Target, a copper-binding protein MbnP-like domain-containing protein from Aureispira: MKYWILIIAVALSVACANAQERVLEVEFRALYENKPLVLKSGLDQFQEKKIVFTRLKYYITNIELCLGNQSVWKEENSHHLVNQAQIETAKIALKIPKKLHYDKIKYQLGVDSLTNVSGAMGGDLDPTKGMYWAWNSGYINFKLEGIYEDCPTRKNKFQFHIGGYAGNIASVQKIEHKIRKEGAILVNVEVDQFLKELNLEEEHSLMSPSTKAVAFAERAALIFKVL

Starting minibinder: MTFEELEELRQDSQDALEDLGNAARAGGVRVRVRFPDDEDSVESVDFPVIEVADPDLTPEQRARVRRARRIIARARRAYREYLRERRR

This is the structural model for those sequences.
């Protein structure tokens, strides 16, 4: 009967598709002072005083692989929420052609303006994942929160919510890394470098789009490093 | 009320929505959050509306929905009062 022939054909098609693709893993590993960042740890210090990190969340979007200056692969529907409290989200699996050659990865830190103007969306862009501002401000691109002993705020909280998508206050950042060998990519997210030279007693709350938010977005982009 | 205190209430709303969303996903319950885009709104600021499509909420899940709605309503009220004070 012709449908055991169809079953064989489907099995062959699946085998051919699997042989033509491979998985490239990109992992985002948060560090504090060259050690894994642990949320709600009582062991960290900033400027010799206790600091506790409570949230680290950010969007990795529009992932692209390049060979030299040529784009050779782009991820479709490329929106990934990395949530340090759910560490499995820090590993992004890309299905790429088996024989693809590349020496560079590009992506954005944050959600692009076109996606923002579409309003609240689902999946990793679901507002119940804590990265969408009420009050017409769109997505938060990078969120770092914690408690610092000398913060003058309620419960000593510091909050950096970096977002904004309009015109000159769009805070999305383009990041690229040269890749020395093909294989799993490890991106370190050096949180201590974000805090370097900040005075958390004075600069502790960023909760709205602004030109200041753009400056902090540029600061955040610099902490993403490939070894 | 300072602007910073108002921002903290907004953050409380976002935290409550996230807590509800995490609990709903863990329990397999559908909870939708809608941000009204009605141009007839007088506030011009989106406030989340929690829509529960699944009638089989547990008592714990219902309590989380009520808590989230209460926190959002408080933030909305505070924001409206803040705007009125600035129009004087």

The site centres on the target's short P127–K129 helix and the following loop, which carries Y132, W133, A134 and W135. Nearby strands contribute R55, K57 and H161, and another loop adds M207 and S208. The binder meets this surface with helix 1, a loop and part of helix 2. All structures and outcomes below come from computational prediction of the interface, not from measurement. Each step mutates the parent, the best design so far.

## Step 1: F3H/L17K

In binder helix 1, F3 has no consistent contact and L17 grazes target T128. Under F3H/L17K, predicted binding is far worse, and no reliable pose emerges. A charge beside T128 may be unwelcome, but either mutation could be responsible.

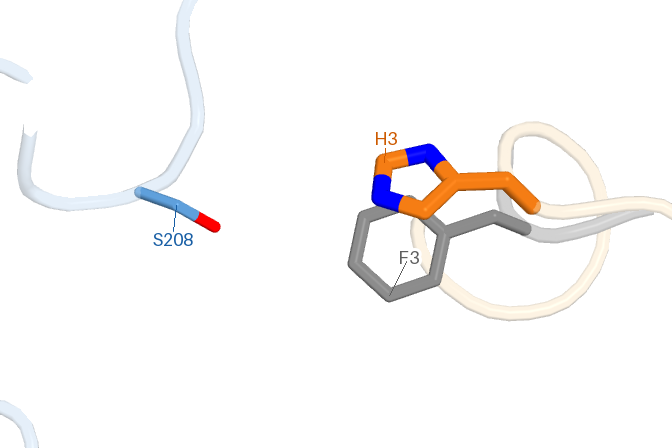
F3H near target S208, overlaid on the parent's pose, with the old side chain gray, the new one orange and target residues blue. Each close-up shows one of several predicted models, with close polar atoms joined by dashes; the text counts only contacts that most of the models share.

## Step 2: E8W

E8, in helix 1, forms a salt bridge with target R154. With E8W, the binder is predicted to perform like the parent, which is retained. Tryptophan packs against R154, perhaps compensating for the lost charge pair, while binder E18 loses contact with T128.

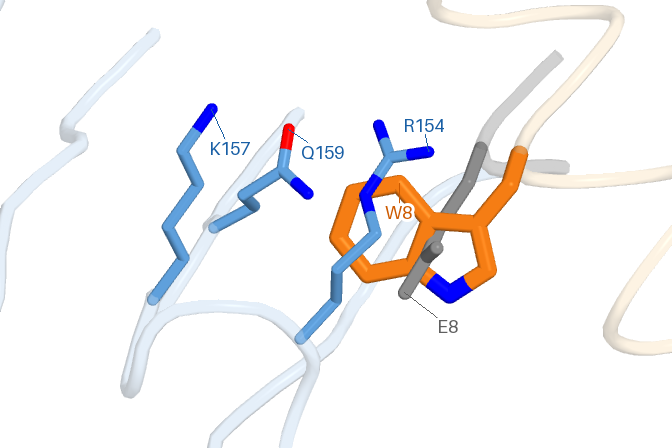
E8W with target R154, K157 and Q159.

## Step 3: L17I

L17 only brushes target T128. L17I seems to help predicted binding, and the variant becomes the parent. Isoleucine packs against T128, probably because branching near the backbone puts nonpolar bulk within reach. Binder Q11, Q14 and F35 gain contacts with target M207, A134 and N136, respectively, although E18 loses T128.

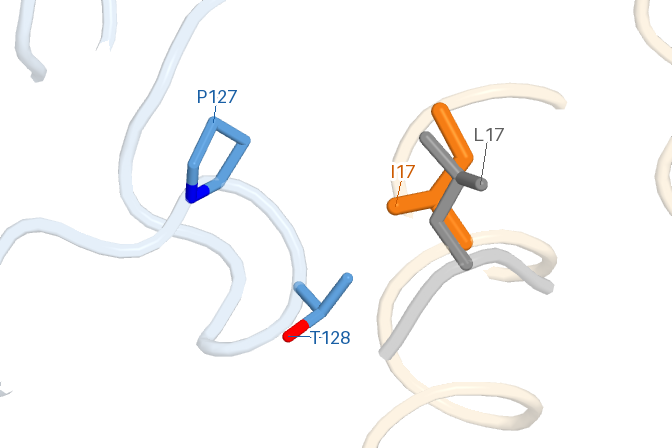
L17I with target P127 and T128.

## Step 4: D15V/E18R

Helix 1 residues D15 and E18 form salt bridges with target R55 and K57, respectively, and E18 also lies against K129 and G130. In this model, D15V/E18R leaves the binder far worse at binding, without a dependable pose. Removing both acids and bringing arginine to a positive patch plausibly turns attraction into repulsion.

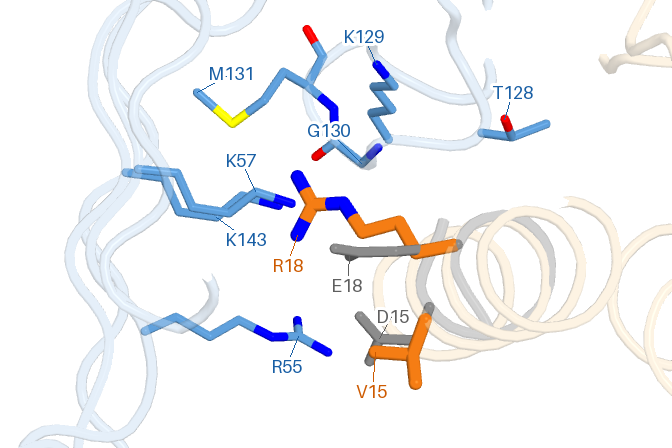
D15V/E18R overlaid on the parent's pose, with target R55, K57, K129 and G130.

## Step 5: D15Q/V45Y

D15 pairs with target R55, and V45, in the binder loop, rests against W135. With D15Q/V45Y, predicted binding goes down. Tyrosine still contacts W135, while glutamine offers R55 only a neutral hydrogen bond. The lost charge is a likely cost, though tyrosine's bulk may contribute.

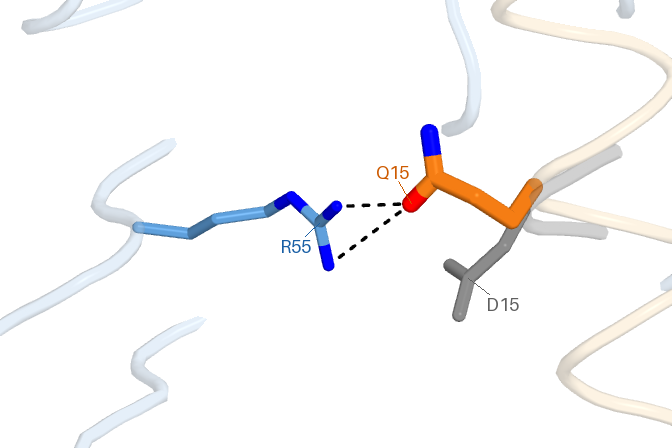
D15Q with target R55.

## Step 6: D46K/A75G

Loop residue D46 packs against and hydrogen-bonds to target N136, while A75, in helix 2, skims W135. Under D46K/A75G, predicted binding is better, and both mutations are carried forward. Lysine keeps the packing without that hydrogen bond, and glycine remains marginal to W135. These contacts do not explain the gain.

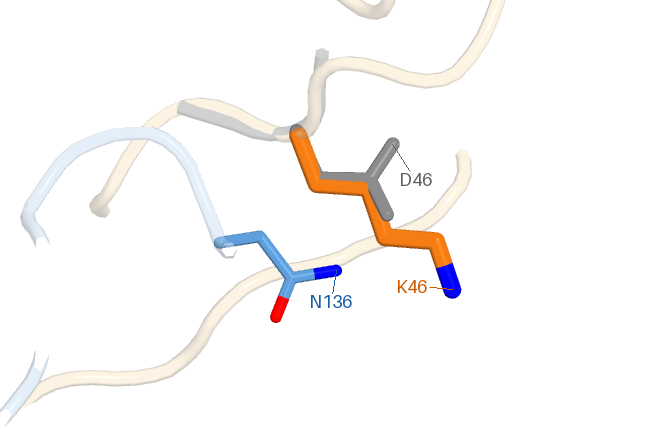
D46K with target N136.

## Step 7: K46H

K46 lies against target N136. The K46H binder is predicted to match the parent, so lysine stays. Histidine gives up the N136 packing and only grazes W135, suggesting that this packing is dispensable.

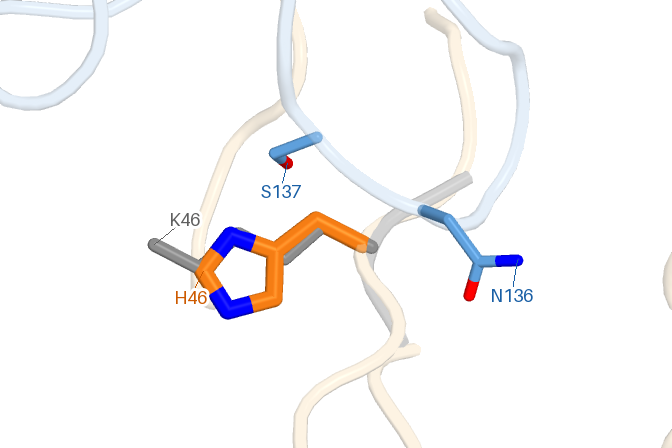
K46H with target N136 and S137.

## Step 8: K46R/P48E

In the binder loop, K46 contacts target N136 and P48 contacts A134. K46R/P48E seems to hurt predicted binding. Arginine just brushes W135 and N136, while glutamate packs against A134 and W135 and hydrogen-bonds to the W135 backbone. Losing proline's rigidity may outweigh these additions, but neither mutation is isolated.

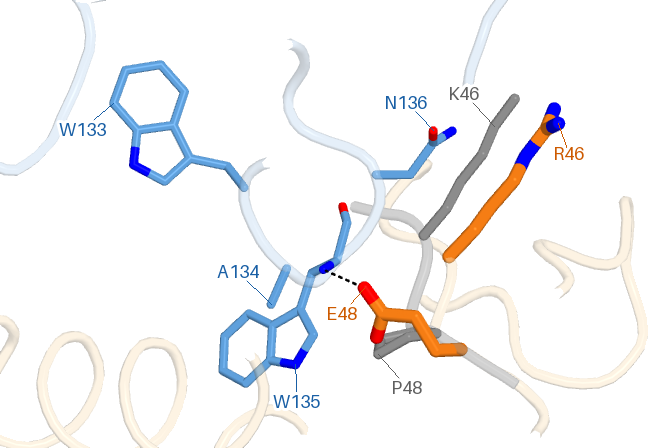
K46R/P48E with target A134, W135 and N136.

## Step 9: E18S

E18 pairs with target K57 and packs along K129 and G130. In this model, E18S leaves the binder worse at binding. Serine loses the salt bridge and scarcely reaches T128–G130, so the position probably benefits from both glutamate's charge and its length.

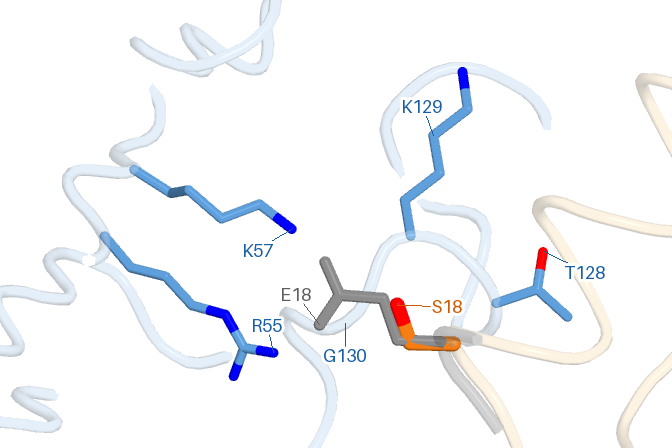
E18S with target K57, T128, K129 and G130.

## Step 10: F35V/V45F

Loop residue F35 covers target A120, P127, Y132, A134 and N136, while V45 contacts W135. With F35V/V45F, predicted binding falls sharply. Valine retains only Y132, and F45 reaches W135 and N136. Binder L9 and V33 pick up W135 and P127, respectively, but these additions apparently cannot replace the broad coverage of the F35 ring.

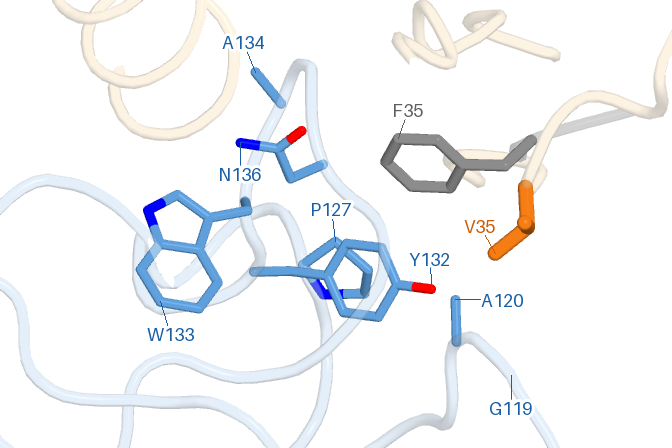
F35V with target A120, P127, Y132, A134 and N136.

## Step 11: R25H/G75A

R25, in helix 1, hydrogen-bonds to the side chain and backbone of target T128 and packs against K129. G75 skims W135. Under R25H/G75A, predicted binding is far worse. Histidine makes no lasting contact, alanine remains marginal, and binder V33 gains P127. Losing arginine's hydrogen bonds is a likely cause, though reverting position 75 may also matter.

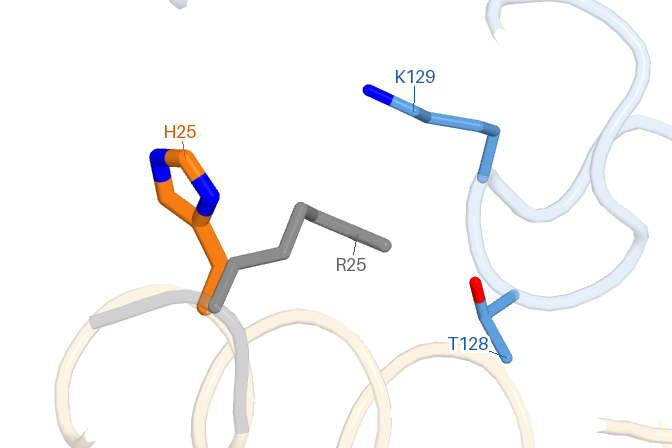
R25H with target T128 and K129.

## Step 12: R25E

R25 again starts out hydrogen-bonded to target T128 and against K129. The R25E binder is predicted to underperform the parent. Glutamate forms a salt bridge with K129 but loses the T128 hydrogen bonds, and binder Q14 loses its packing against A134. Arginine's long reach and hydrogen-bond donors appear more valuable than the new charge pair.

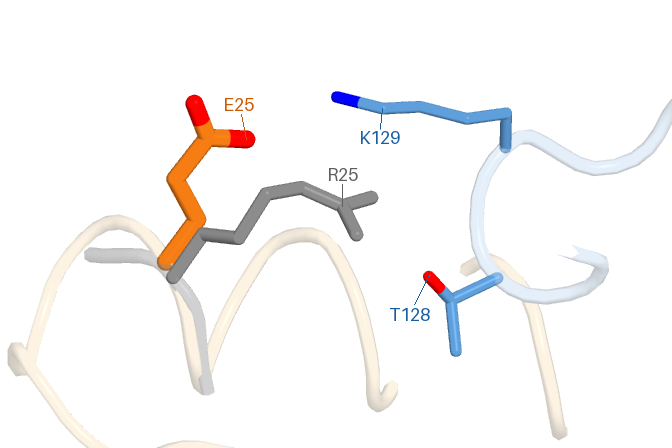
R25E with target T128 and K129.

## Step 13: L6F/E18F

L6, in helix 1, packs against target W135, and E18 engages K57, K129 and G130. L6F/E18F seems to hurt predicted binding severely. Both rings preserve the packing, but the K57 salt bridge disappears and Y79, in binder helix 2, loses W135. The missing charge echoes E18S, and F6 may also crowd the tryptophan's other partners.

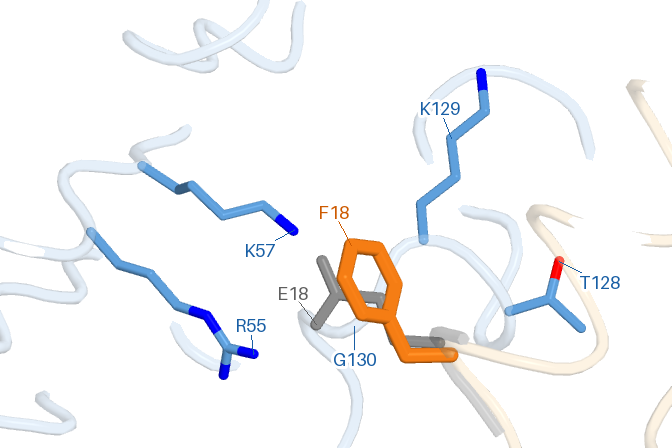
E18F with target K57, K129 and G130.

## Step 14: L6I/P48N

L6 contacts target W135, and P48 contacts A134. In this model, L6I/P48N leaves the binder worse at binding. Isoleucine keeps W135, asparagine trades A134 packing for a hydrogen bond to the W135 backbone, and binder F35 loses P127. As in step 8, the loop may miss its proline, although the paired mutation prevents a firm assignment.

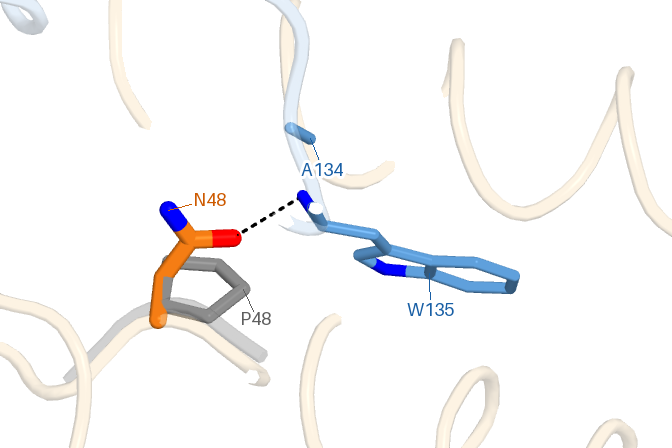
P48N with target A134 and W135.

## Step 15: R10F/K46Y

R10, in helix 1, packs against target W135 and hydrogen-bonds to the M207 backbone, while K46 contacts N136. With R10F/K46Y, predicted binding goes down. Phenylalanine keeps W135 but cannot hydrogen-bond, and tyrosine only skims A134–N136. Binder L6, F47 and Y79 all lose W135, suggesting that the added rings disturb the packing around it.

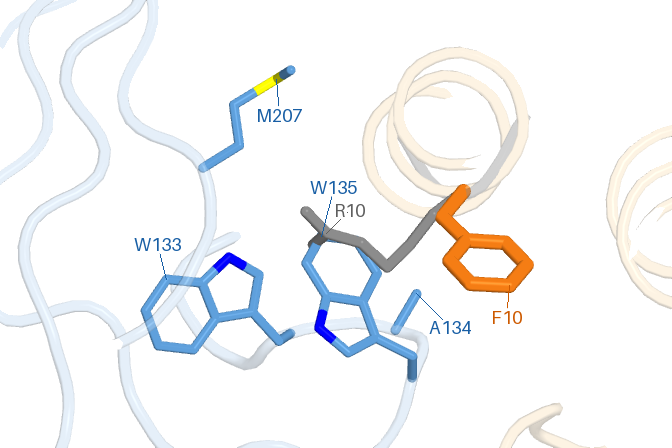
R10F with target W133, A134, W135 and M207.

## Step 16: F35L

F35 spans target A120, P127, Y132, A134 and N136. Under F35L, predicted binding is worse. Leucine, like valine earlier, retains only Y132. Hydrophobicity alone seems insufficient, and this patch probably needs a broad, flat ring.

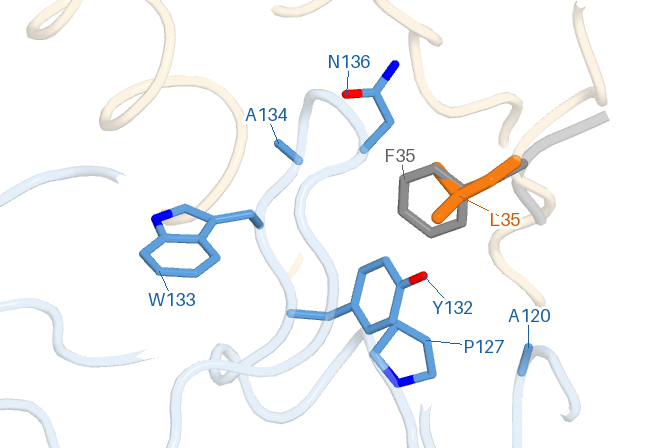
F35L with target A120, P127, Y132, A134 and N136.

## Step 17: L6I/Q14V

L6 contacts target W135. Q14, also in helix 1, packs against W133 and A134 and hydrogen-bonds to the A134 backbone. The L6I/Q14V binder is predicted to outperform the parent and replaces it.

Isoleucine keeps W135, and valine packs against G130 and W133. Binder E7 and R10 gain hydrogen bonds to target S208 and S137, respectively, and E8 gains packing against M207. Compact valine may let the helix settle more closely. L6I also appeared in the unfavorable step 14, which hints that Q14V matters, though neither is tested alone.

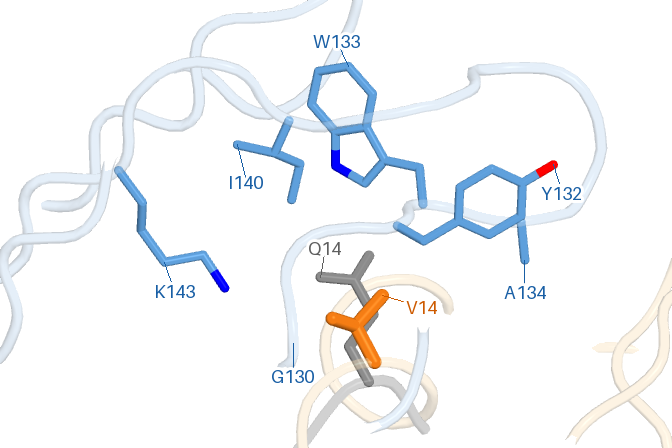
Q14V with target G130, W133 and A134.

## Step 18: R10Q/S13V

R10 now packs against target W133 and W135 and hydrogen-bonds to S137, S208 and the M207 backbone. S13, also in helix 1, has no persistent contact. R10Q/S13V seems not to matter for predicted binding, and the parent stands.

Glutamine packs along W133–W135 and hydrogen-bonds to the W135 backbone, while valine reaches A134. These gains may offset the loss of arginine's hydrogen bonds and of the backbone hydrogen bond between binder K46 and W135.

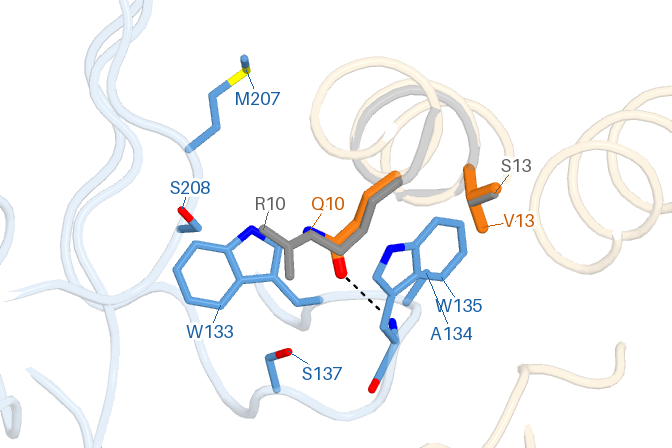
R10Q/S13V with target W133, A134, W135, S137, M207 and S208.

## What this target wants from a binder

The best design carries L6I/Q14V/L17I/D46K/A75G. It is predicted to bind far better than the starting design, with a confidently modelled interface.

Final sequence: MTFEEIEELRQDSVDAIEDLGNAARAGGVRVRVRFPDDEDSVESVKFPVIEVADPDLTPEQRARVRRARRIIARGRRAYREYLRERRR

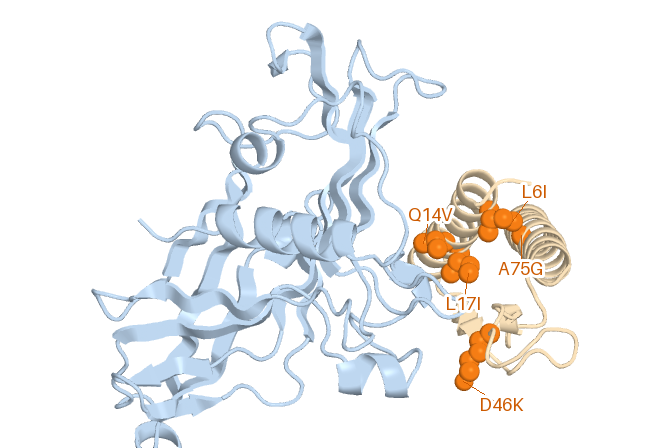
The final complex, with the target pale blue, the binder pale orange and side chains that differ from the start as orange spheres.

The predictions favor nonpolar packing along the target's P127–W135 stretch. The binder supplies phenylalanine at 35 across A120, P127, Y132 and A134, isoleucine at 17 against T128, and valine at 14 against G130 and W133. Its I6, R10, V45, F47 and Y79 surround W135, with P48 against A134.

Around this core, the predictions favor acids at binder positions 15 and 18, facing target R55 and K57, and arginine at 25 to hydrogen-bond with T128. The evidence is most direct for I17, E18, R25 and F35, each examined by a single mutation. Positions 8 and 46 allow some variation, and 10 accepts glutamine alongside S13V.

The changes to avoid, by these predictions, are shrinking F35, removing the acids and replacing R25. Variants that replace P48 or add aromatic bulk around W135 also fare worse, though always with another mutation present. A new hydrogen bond or salt bridge does not by itself improve predicted binding, so each must be weighed against the contacts it displaces.